A tyrosine on a loop of the target, a HepT-like domain-containing protein from Desulfobacteraceae, offered a binder both a ring to pack against and a hydroxyl for hydrogen bonding. Beside it ran a helix with exposed leucines, bordered by charged side chains.

Target sequence: MSGKDSFLEDERKNIEKAVIMIEGLTEKTDLSKYEVIALGTLLQNIYTGIEGIIRYQLQNMGVRLQKDENWHKNLLMKSREHGIISDAQFEGLLELLLFRHMHMHGYGFMLDETRLRELAAPVPDLCKGFLKNQNK

Starting minibinder, 67 residues: MSKEEELRLLKIFKEQLEANDFKSIPEAFKWLDETMEIVKSKGSYSNEFARELMKIFMAALRKGVLN

Here is the predicted structure of the unmutated complex.
Amino acid sequence: MSGKDSFLEDERKNIEKAVIMIEGLTEKTDLSKYEVIALGTLLQNIYTGIEGIIRYQLQNMGVRLQKDENWHKNLLMKSREHGIISDAQFEGLLELLLFRHMHMHGYGFMLDETRLRELAAPVPDLCKGFLKNQNK
Amino acid sequence: MSKEEELRLLKIFKEQLEANDFKSIPEAFKWLDETMEIVKSKGSYSNEFARELMKIFMAALRKGVLN
Repeated sequence: MSGKDSFLEDERKNIEKAVIMIEGLTEKTDLSKYEVIALGTLLQNIYTGIEGIIRYQLQNMGVRLQKDENWHKNLLMKSREHGIISDAQFEGLLELLLFRHMHMHGYGFMLDETRLRELAAPVPDLCKGFLKNQNK
Repeated sequence: MSKEEELRLLKIFKEQLEANDFKSIPEAFKWLDETMEIVKSKGSYSNEFARELMKIFMAALRKGVLN
């Protein structure tokens, strides 16, 4: 196995594990305070994992990525532009990017179970669709 | 902040967002960061306020980056 195959395989497995945990949490009627925090963390981990895969794929396509800026310089925009993600995937990932940004800056609602459930609802299908495309 | 004050701020921010033409995600998030500094300086805010602000912000962001 090359280092490339190991990275993609590890990231895929991490995302799949996070999806299973999210599904288990969202099936529950009530979440504890700790489970709400866990749900938020899992959503951030999913976005970070997908972001890493996108970065890897853009680099393999020869797309230059700026090394500055905490926003990773429009990775989602370039990913859509180069056909790595669909418009629907872009919409869902943009929601997750905003969520991560708000969490990093402490802008509130991180502990809002209702909002986290809304954010999480489309994530399993989003991830499964994204990971299928990565087998190409 | 009172409910009345939150509604007044949301109206102001919605008007600003409708007038904005964000050209990139970093530009939009800069506006959000600056706006949230103003909001935080006025005191605590409800989860409902945060949800509504993020809703109108996301609509403006989508308009700017999906065109």

All structures and effects described here came from computer prediction, and none was confirmed by experiment.

The binder's second helix laid Ile25 and Phe29 across a hydrophobic strip that included the target's Leu94, Leu97 and Leu98, while its Asp33 hydrogen-bonded to the target's His101 and the loop tyrosine, Tyr107. The third helix covered the strip with Met54, Phe57, Met58 and Leu61, flanked by salt bridges from Arg51 and Arg62. Each trial mutated the binder and was compared with the working design, the best so far.

The first trial changed Lys40 to His in the second helix, and predicted binding was greatly reduced. Lysine had only grazed the target's His105 and Tyr107; histidine kept no steady contact, and the binder took a different pose. So faint an original contact did not explain the loss.

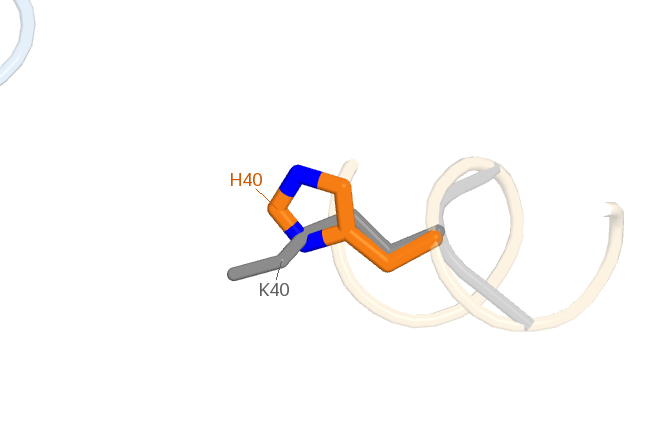
Lys40 to His, with no target residue near enough to draw; close-ups show old side chains in gray, new ones in orange and target residues in blue. These views use one predicted model apiece and draw its polar contacts as dashes; the text goes by what most predictions agree on, which may be fewer bonds.

Changing Leu32 to Trp, also in the second helix, made predicted binding far weaker. Leucine had rested against the target's Tyr107, whereas the variant could not be placed reliably. The indole may have been too bulky for the space.

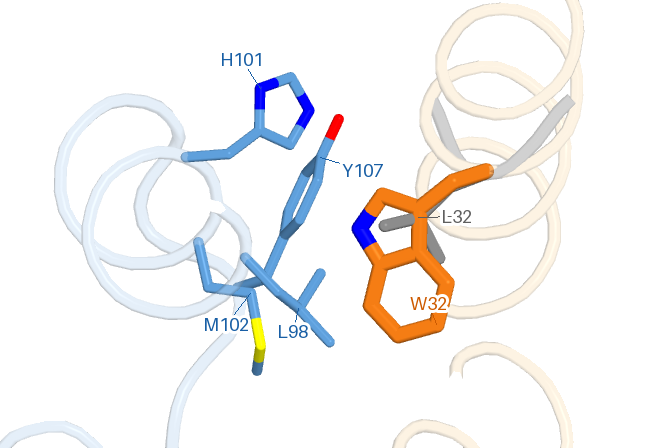
Leu32 to Trp, overlaid on the earlier pose by the target's Leu98, His101, Met102 and Tyr107.

With Met54 to Trp in the third helix, predicted binding was sharply reduced. Methionine had touched the target's Leu98, Met102 and Phe109; tryptophan met Phe99, Met102, Leu111 and Arg115. The binder shifted, and its Phe29 left Leu97 and Leu98. In this setting, accommodating the ring apparently cost packing elsewhere.

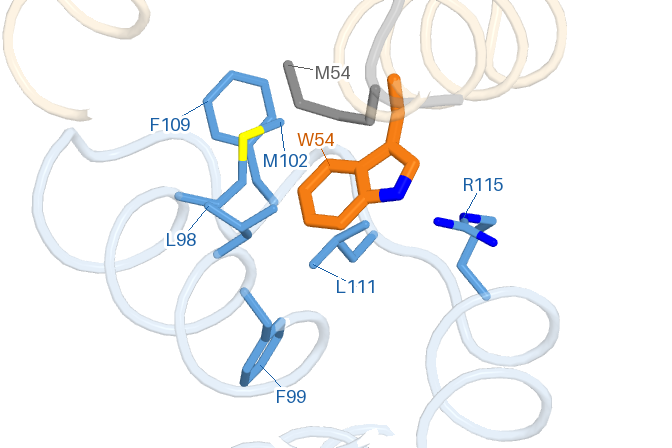
Met54 to Trp among the target's Leu98, Phe99, Met102, Phe109, Leu111 and Arg115.

Arg51 to Asn left predicted binding essentially unchanged. A salt bridge to the target's Asp112 gave way to packing against Arg115, suggesting that this peripheral ion pair contributed little. Arginine stayed.

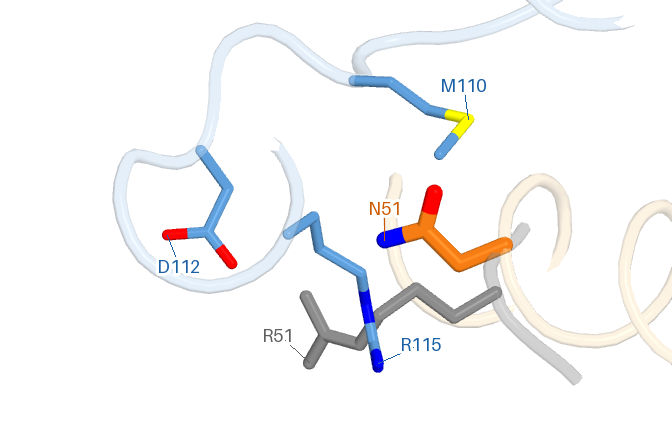
Arg51 to Asn near the target's Met110, Asp112 and Arg115.

Predicted binding was weaker after Leu61 to Trp. The side chain moved from the target's Leu94 to Leu98, and the shifted binder lost both Arg51's salt bridge and Tyr45's hydrogen bond to the backbone of the target's Tyr107. The smaller leucine seemed to let the helices sit better.

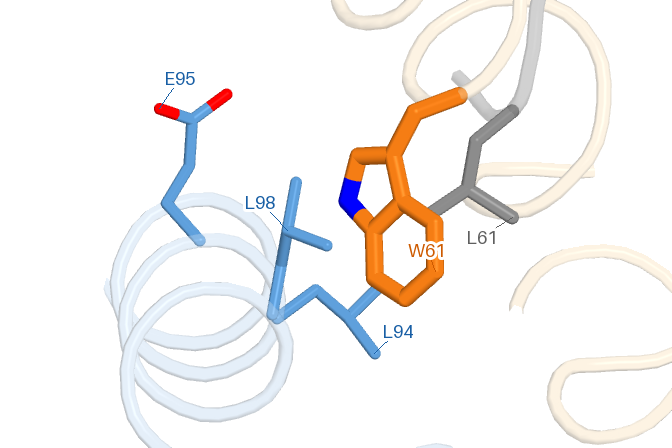
Leu61 to Trp beside the target's Leu94, Glu95 and Leu98.

Replacing Asn47 with Phe in the third helix reduced predicted binding. Both side chains merely brushed the target's Phe109, so the new ring found no real packing partner. The pose changed, for reasons these contacts left unclear.

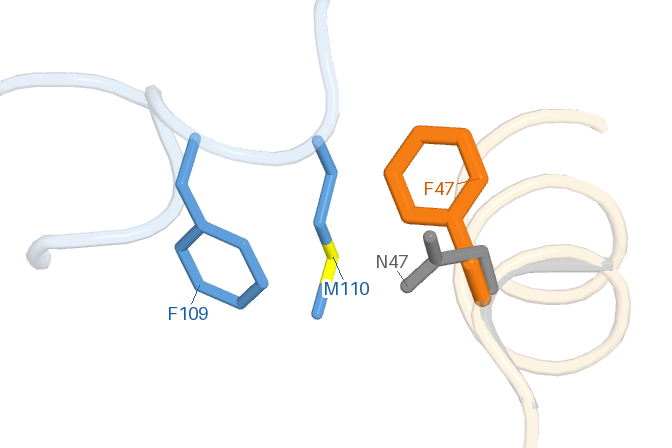
Asn47 to Phe, superimposed near the target's Phe109 and Met110.

When Arg62 became Tyr, predicted binding was weaker. Salt bridges to the target's Glu91 and Glu95 were exchanged for packing on Leu94, Glu95 and Leu98, and the binder slid, pulling its Phe29 off the leucines. A positive charge probably suited this acidic edge better than a neutral ring.

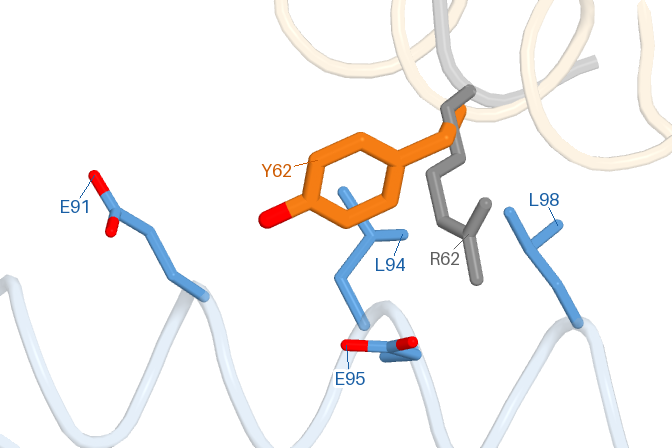
Arg62 to Tyr, superimposed by the target's Glu91, Leu94, Glu95 and Leu98.

One trial combined Ile25 to Thr, Phe29 to Tyr and Val65 to Ser, and predicted binding was greatly reduced. The original residues had covered the target's Met77, Phe90, Leu94, Leu97 and Leu98; the variant had no dependable pose. Adding hydroxyls to a hydrophobic face was a plausible cause, though no single mutation could be blamed.

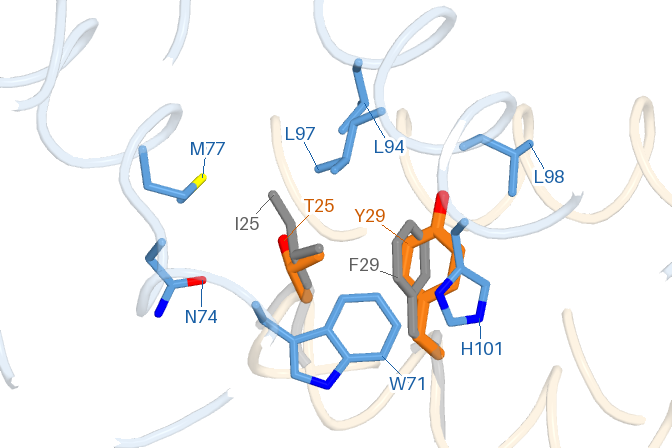
Ile25 to Thr and Phe29 to Tyr, overlaid on the earlier pose by the target's Met77, Leu94, Leu97, Leu98 and His101.

Asp33 to Glu gave much weaker predicted binding. Aspartate had hydrogen-bonded to the target's His101 and Tyr107, and with glutamate the position of the binder became uncertain. Since the charge was preserved, the extra methylene presumably spoiled the geometry.

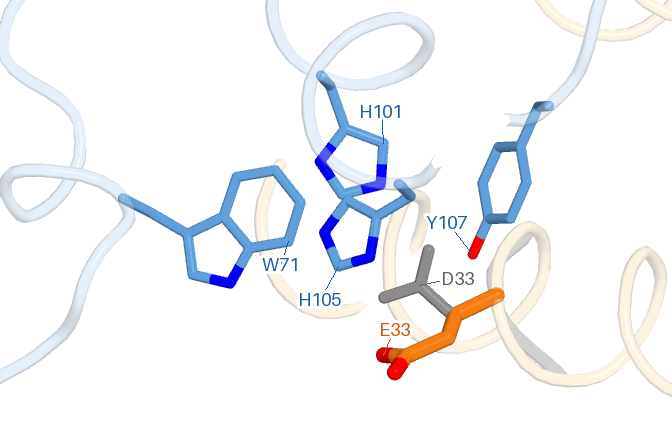
Asp33 to Glu, overlaid on the earlier pose by the target's His101, His105 and Tyr107.

Tried alone, Phe29 to Tyr greatly reduced predicted binding. In a different pose, the ring left the target's Leu97 and Leu98 for His101, Met102, His105 and Tyr107, hydrogen-bonding to the Met102 backbone. The hydroxyl likely fitted poorly among the leucines, where it would have lacked a polar partner.

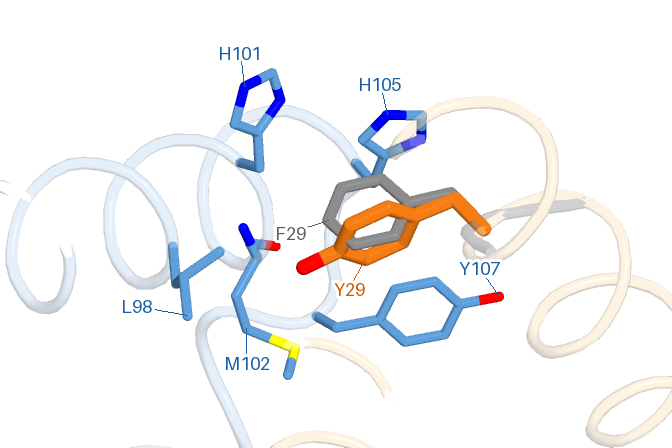
Phe29 to Tyr, superimposed by the target's Leu98, His101, Met102, His105 and Tyr107.

Predicted binding was far weaker with Phe29 to Asn, Asp33 to Thr and Leu66 to Asn together. No reliable pose emerged. The mutations removed the central ring, the carboxylate and a leucine that had lain against the target's Phe90 and Glu91, and their effects could not be separated.

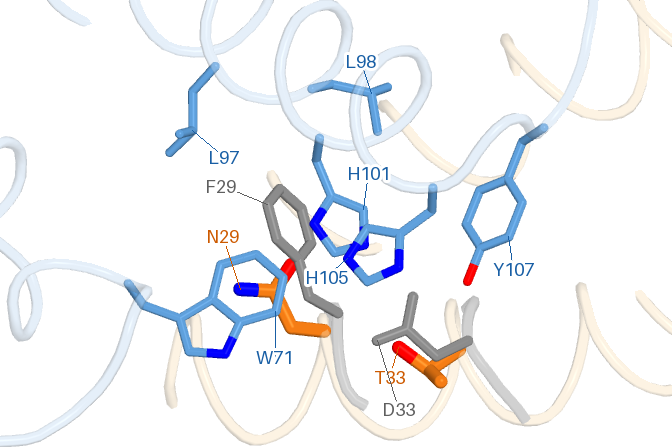
Phe29 to Asn and Asp33 to Thr, overlaid on the earlier pose by the target's Leu97, Leu98, His101 and Tyr107.

Ile25 to Leu improved predicted binding. The side chain kept the target's Met77 and Leu94 and traded Leu97 for Lys73 and Phe90, while the binder's Phe29 gained Leu94. Moving the branch point outward may have let the same hydrophobic volume fit more closely. This variant became the working design.

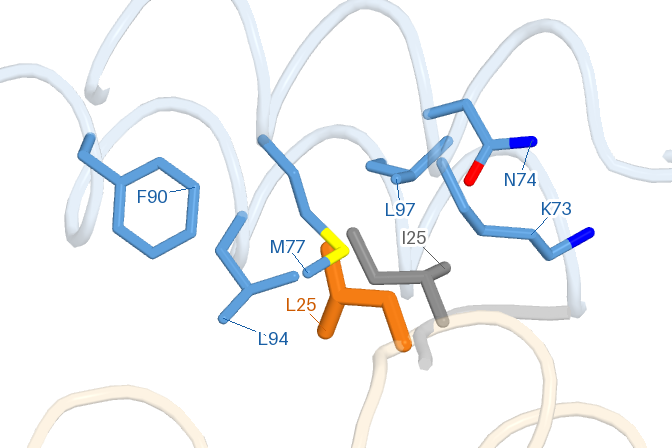
Ile25 to Leu among the target's Lys73, Met77, Phe90, Leu94 and Leu97.

On this background, Arg51 to Asn left predicted binding about the same. The bridge to the target's Asp112 vanished, packing on Arg115 persisted, and the binder's Lys55 paired with the target's Glu118, perhaps in compensation. The mutation was not kept.

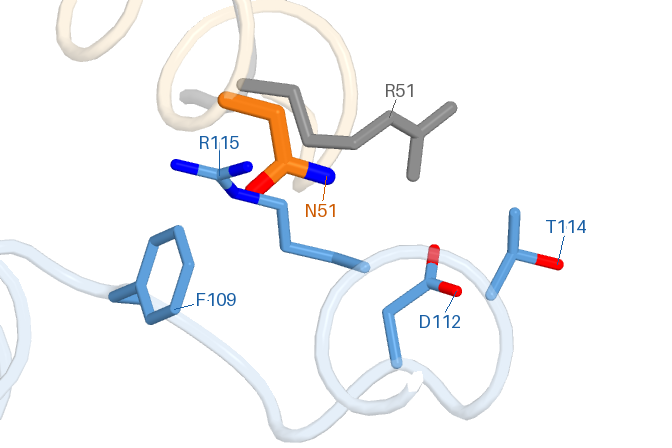
Arg51 to Asn near the target's Asp112, Thr114 and Arg115.

Combining Pro26 to Leu, Arg62 to Met and Leu66 to Tyr made predicted binding much weaker. Leu26 kept the target's Asn70 but lost Lys73, Met62 could not form the glutamate salt bridges, and Tyr66 only skimmed Arg80 and Phe90. The binder's Leu25 and Phe29 also lost packing. Any of the mutations could have contributed.

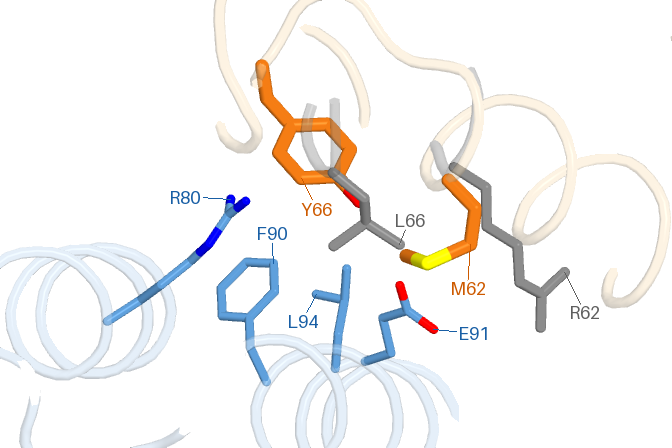
Arg62 to Met and Leu66 to Tyr, superimposed by the target's Arg80, Phe90, Glu91 and Leu94.

Predicted binding was stronger with Leu32 to Ile. Both residues made only glancing contact, near the target's Leu98 and Met102, but the binder shifted: its Leu25 left Met77, Phe90 and Leu94 and gained His72, its Pro26 reached Glu69, and its Tyr45 met Phe109. The benefit seemed indirect, perhaps reflecting how the helix was seated. Ile32 joined the working design.

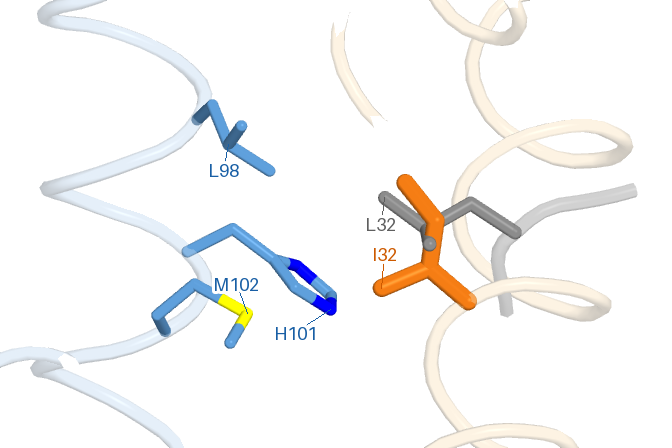
Leu32 to Ile near the target's Leu98, His101 and Met102.

Tyr45 to His, in the loop before the third helix, left predicted binding effectively unchanged. Histidine kept the target's Phe109 and added Met110, while the binder's Met54 lost both. Contacts appeared simply to be redistributed, and tyrosine was retained.

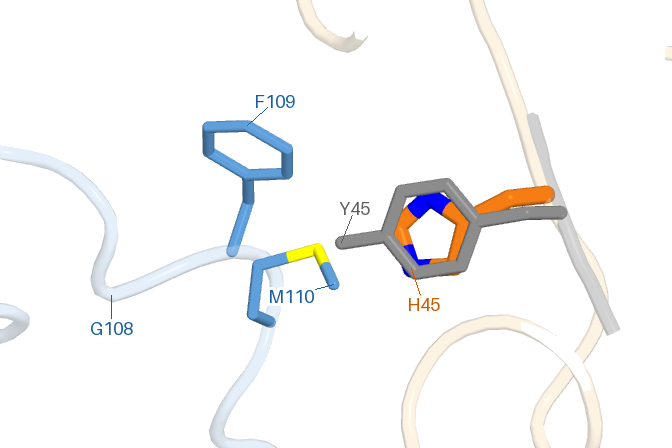
Tyr45 to His beside the target's Gly108, Phe109 and Met110.

Lengthening Asn47 to Gln made no appreciable difference to predicted binding. The amide kept its hydrogen bond to the target's Arg115, added one to Asp112 and touched Thr114. Such bonds, probably competing with water, may have been worth little, and asparagine remained.

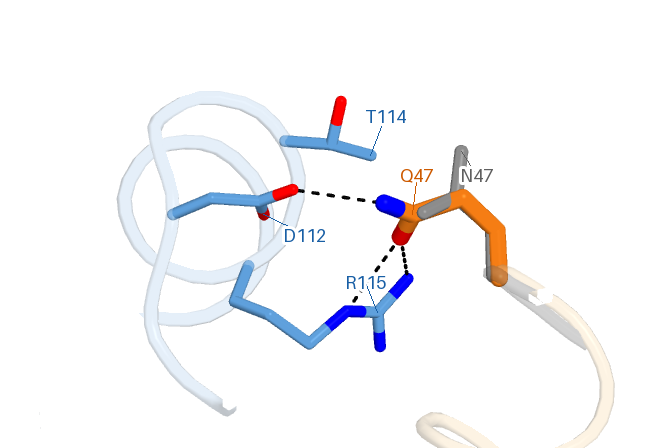
Asn47 to Gln near the target's Asp112, Thr114 and Arg115.

With Asp33 to Gln, predicted binding was reduced. Glutamine leaned on the target's His101 and hydrogen-bonded to His105, giving up the bonds to His101 and Tyr107. Like glutamate, it was probably too long to reproduce aspartate's arrangement.

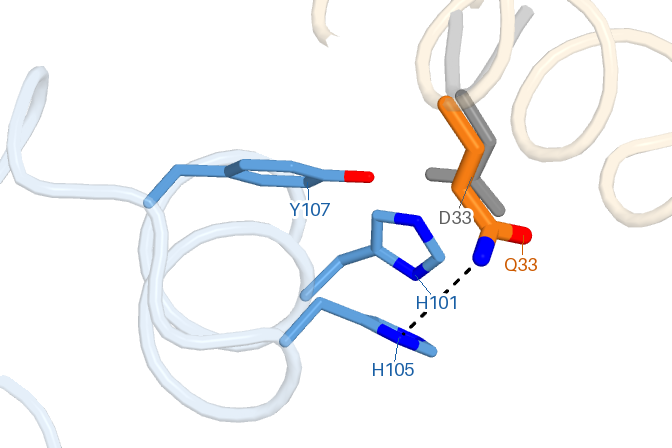
Asp33 to Gln by the target's His101, His105 and Tyr107.

Together, Lys40 to Arg, Tyr45 to Asn and Met54 to Trp improved predicted binding. Arg40 kept the target's Tyr107 and added Phe109, while Asn45 retained only a faint hold on that loop. Trp54 gave up methionine's contacts with Phe109 and Met110, packed against Leu98, Phe99, Met102, Leu111 and Leu119, and hydrogen-bonded to Glu95. The binder's Met36 and Val39 picked up Met110 and Phe109, respectively. Tryptophan had been harmful in the starting design, so its fit probably depended on the accompanying or earlier mutations. None could be credited alone, and all three were kept.

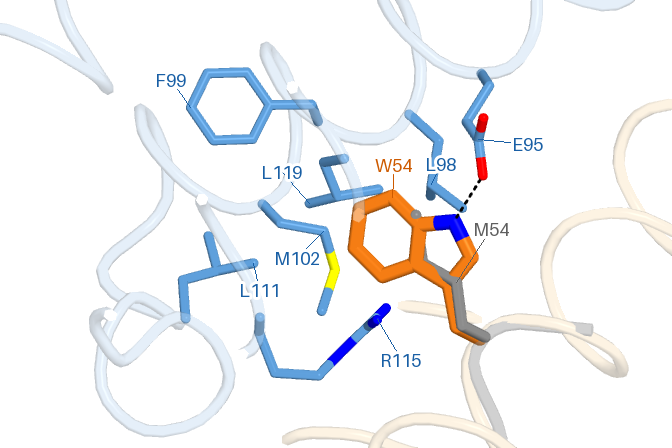
Met54 to Trp among the target's Glu95, Leu98, Phe99, Met102, Leu111 and Leu119.

That variant was the best overall, carrying Leu25, Ile32, Arg40, Asn45 and Trp54. Its modelled interface was confident, and its predicted binding was far stronger than at the start.

Final sequence: MSKEEELRLLKIFKEQLEANDFKSLPEAFKWIDETMEIVRSKGSNSNEFARELWKIFMAALRKGVLN

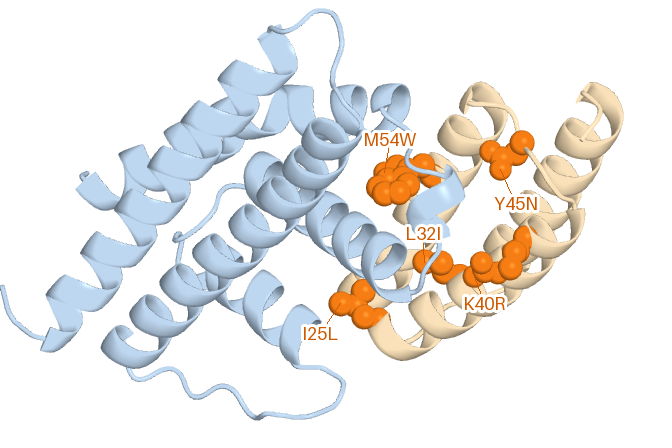
The final complex, with the target in pale blue, the binder in pale orange and side chains differing from the start as orange spheres.

The predictions favored a hydrophobic cover for the target's Leu94, Leu97 and Leu98, supplied by the binder's Phe29, Phe57, Met58 and Leu61, with leucine at position 25 and compact isoleucine at 32. They favored a short carboxylate at binder position 33 for the target's His101 and Tyr107, and arginine at 62 for Glu91. In the best model, the binder's Met36, Val39 and Arg40 packed along the loop from Tyr107 to Met110, and Trp54 occupied the neighboring hydrophobic patch, although that ring fared well only alongside other mutations.

Binder positions 45, 47 and 51 tolerated the polar replacements tried. The changes to avoid, by these predictions, were a hydroxyl on the ring at 29, a longer side chain at 33, tryptophan at 32 or 61, histidine at 40, phenylalanine at 47 and loss of the positive charge at 62.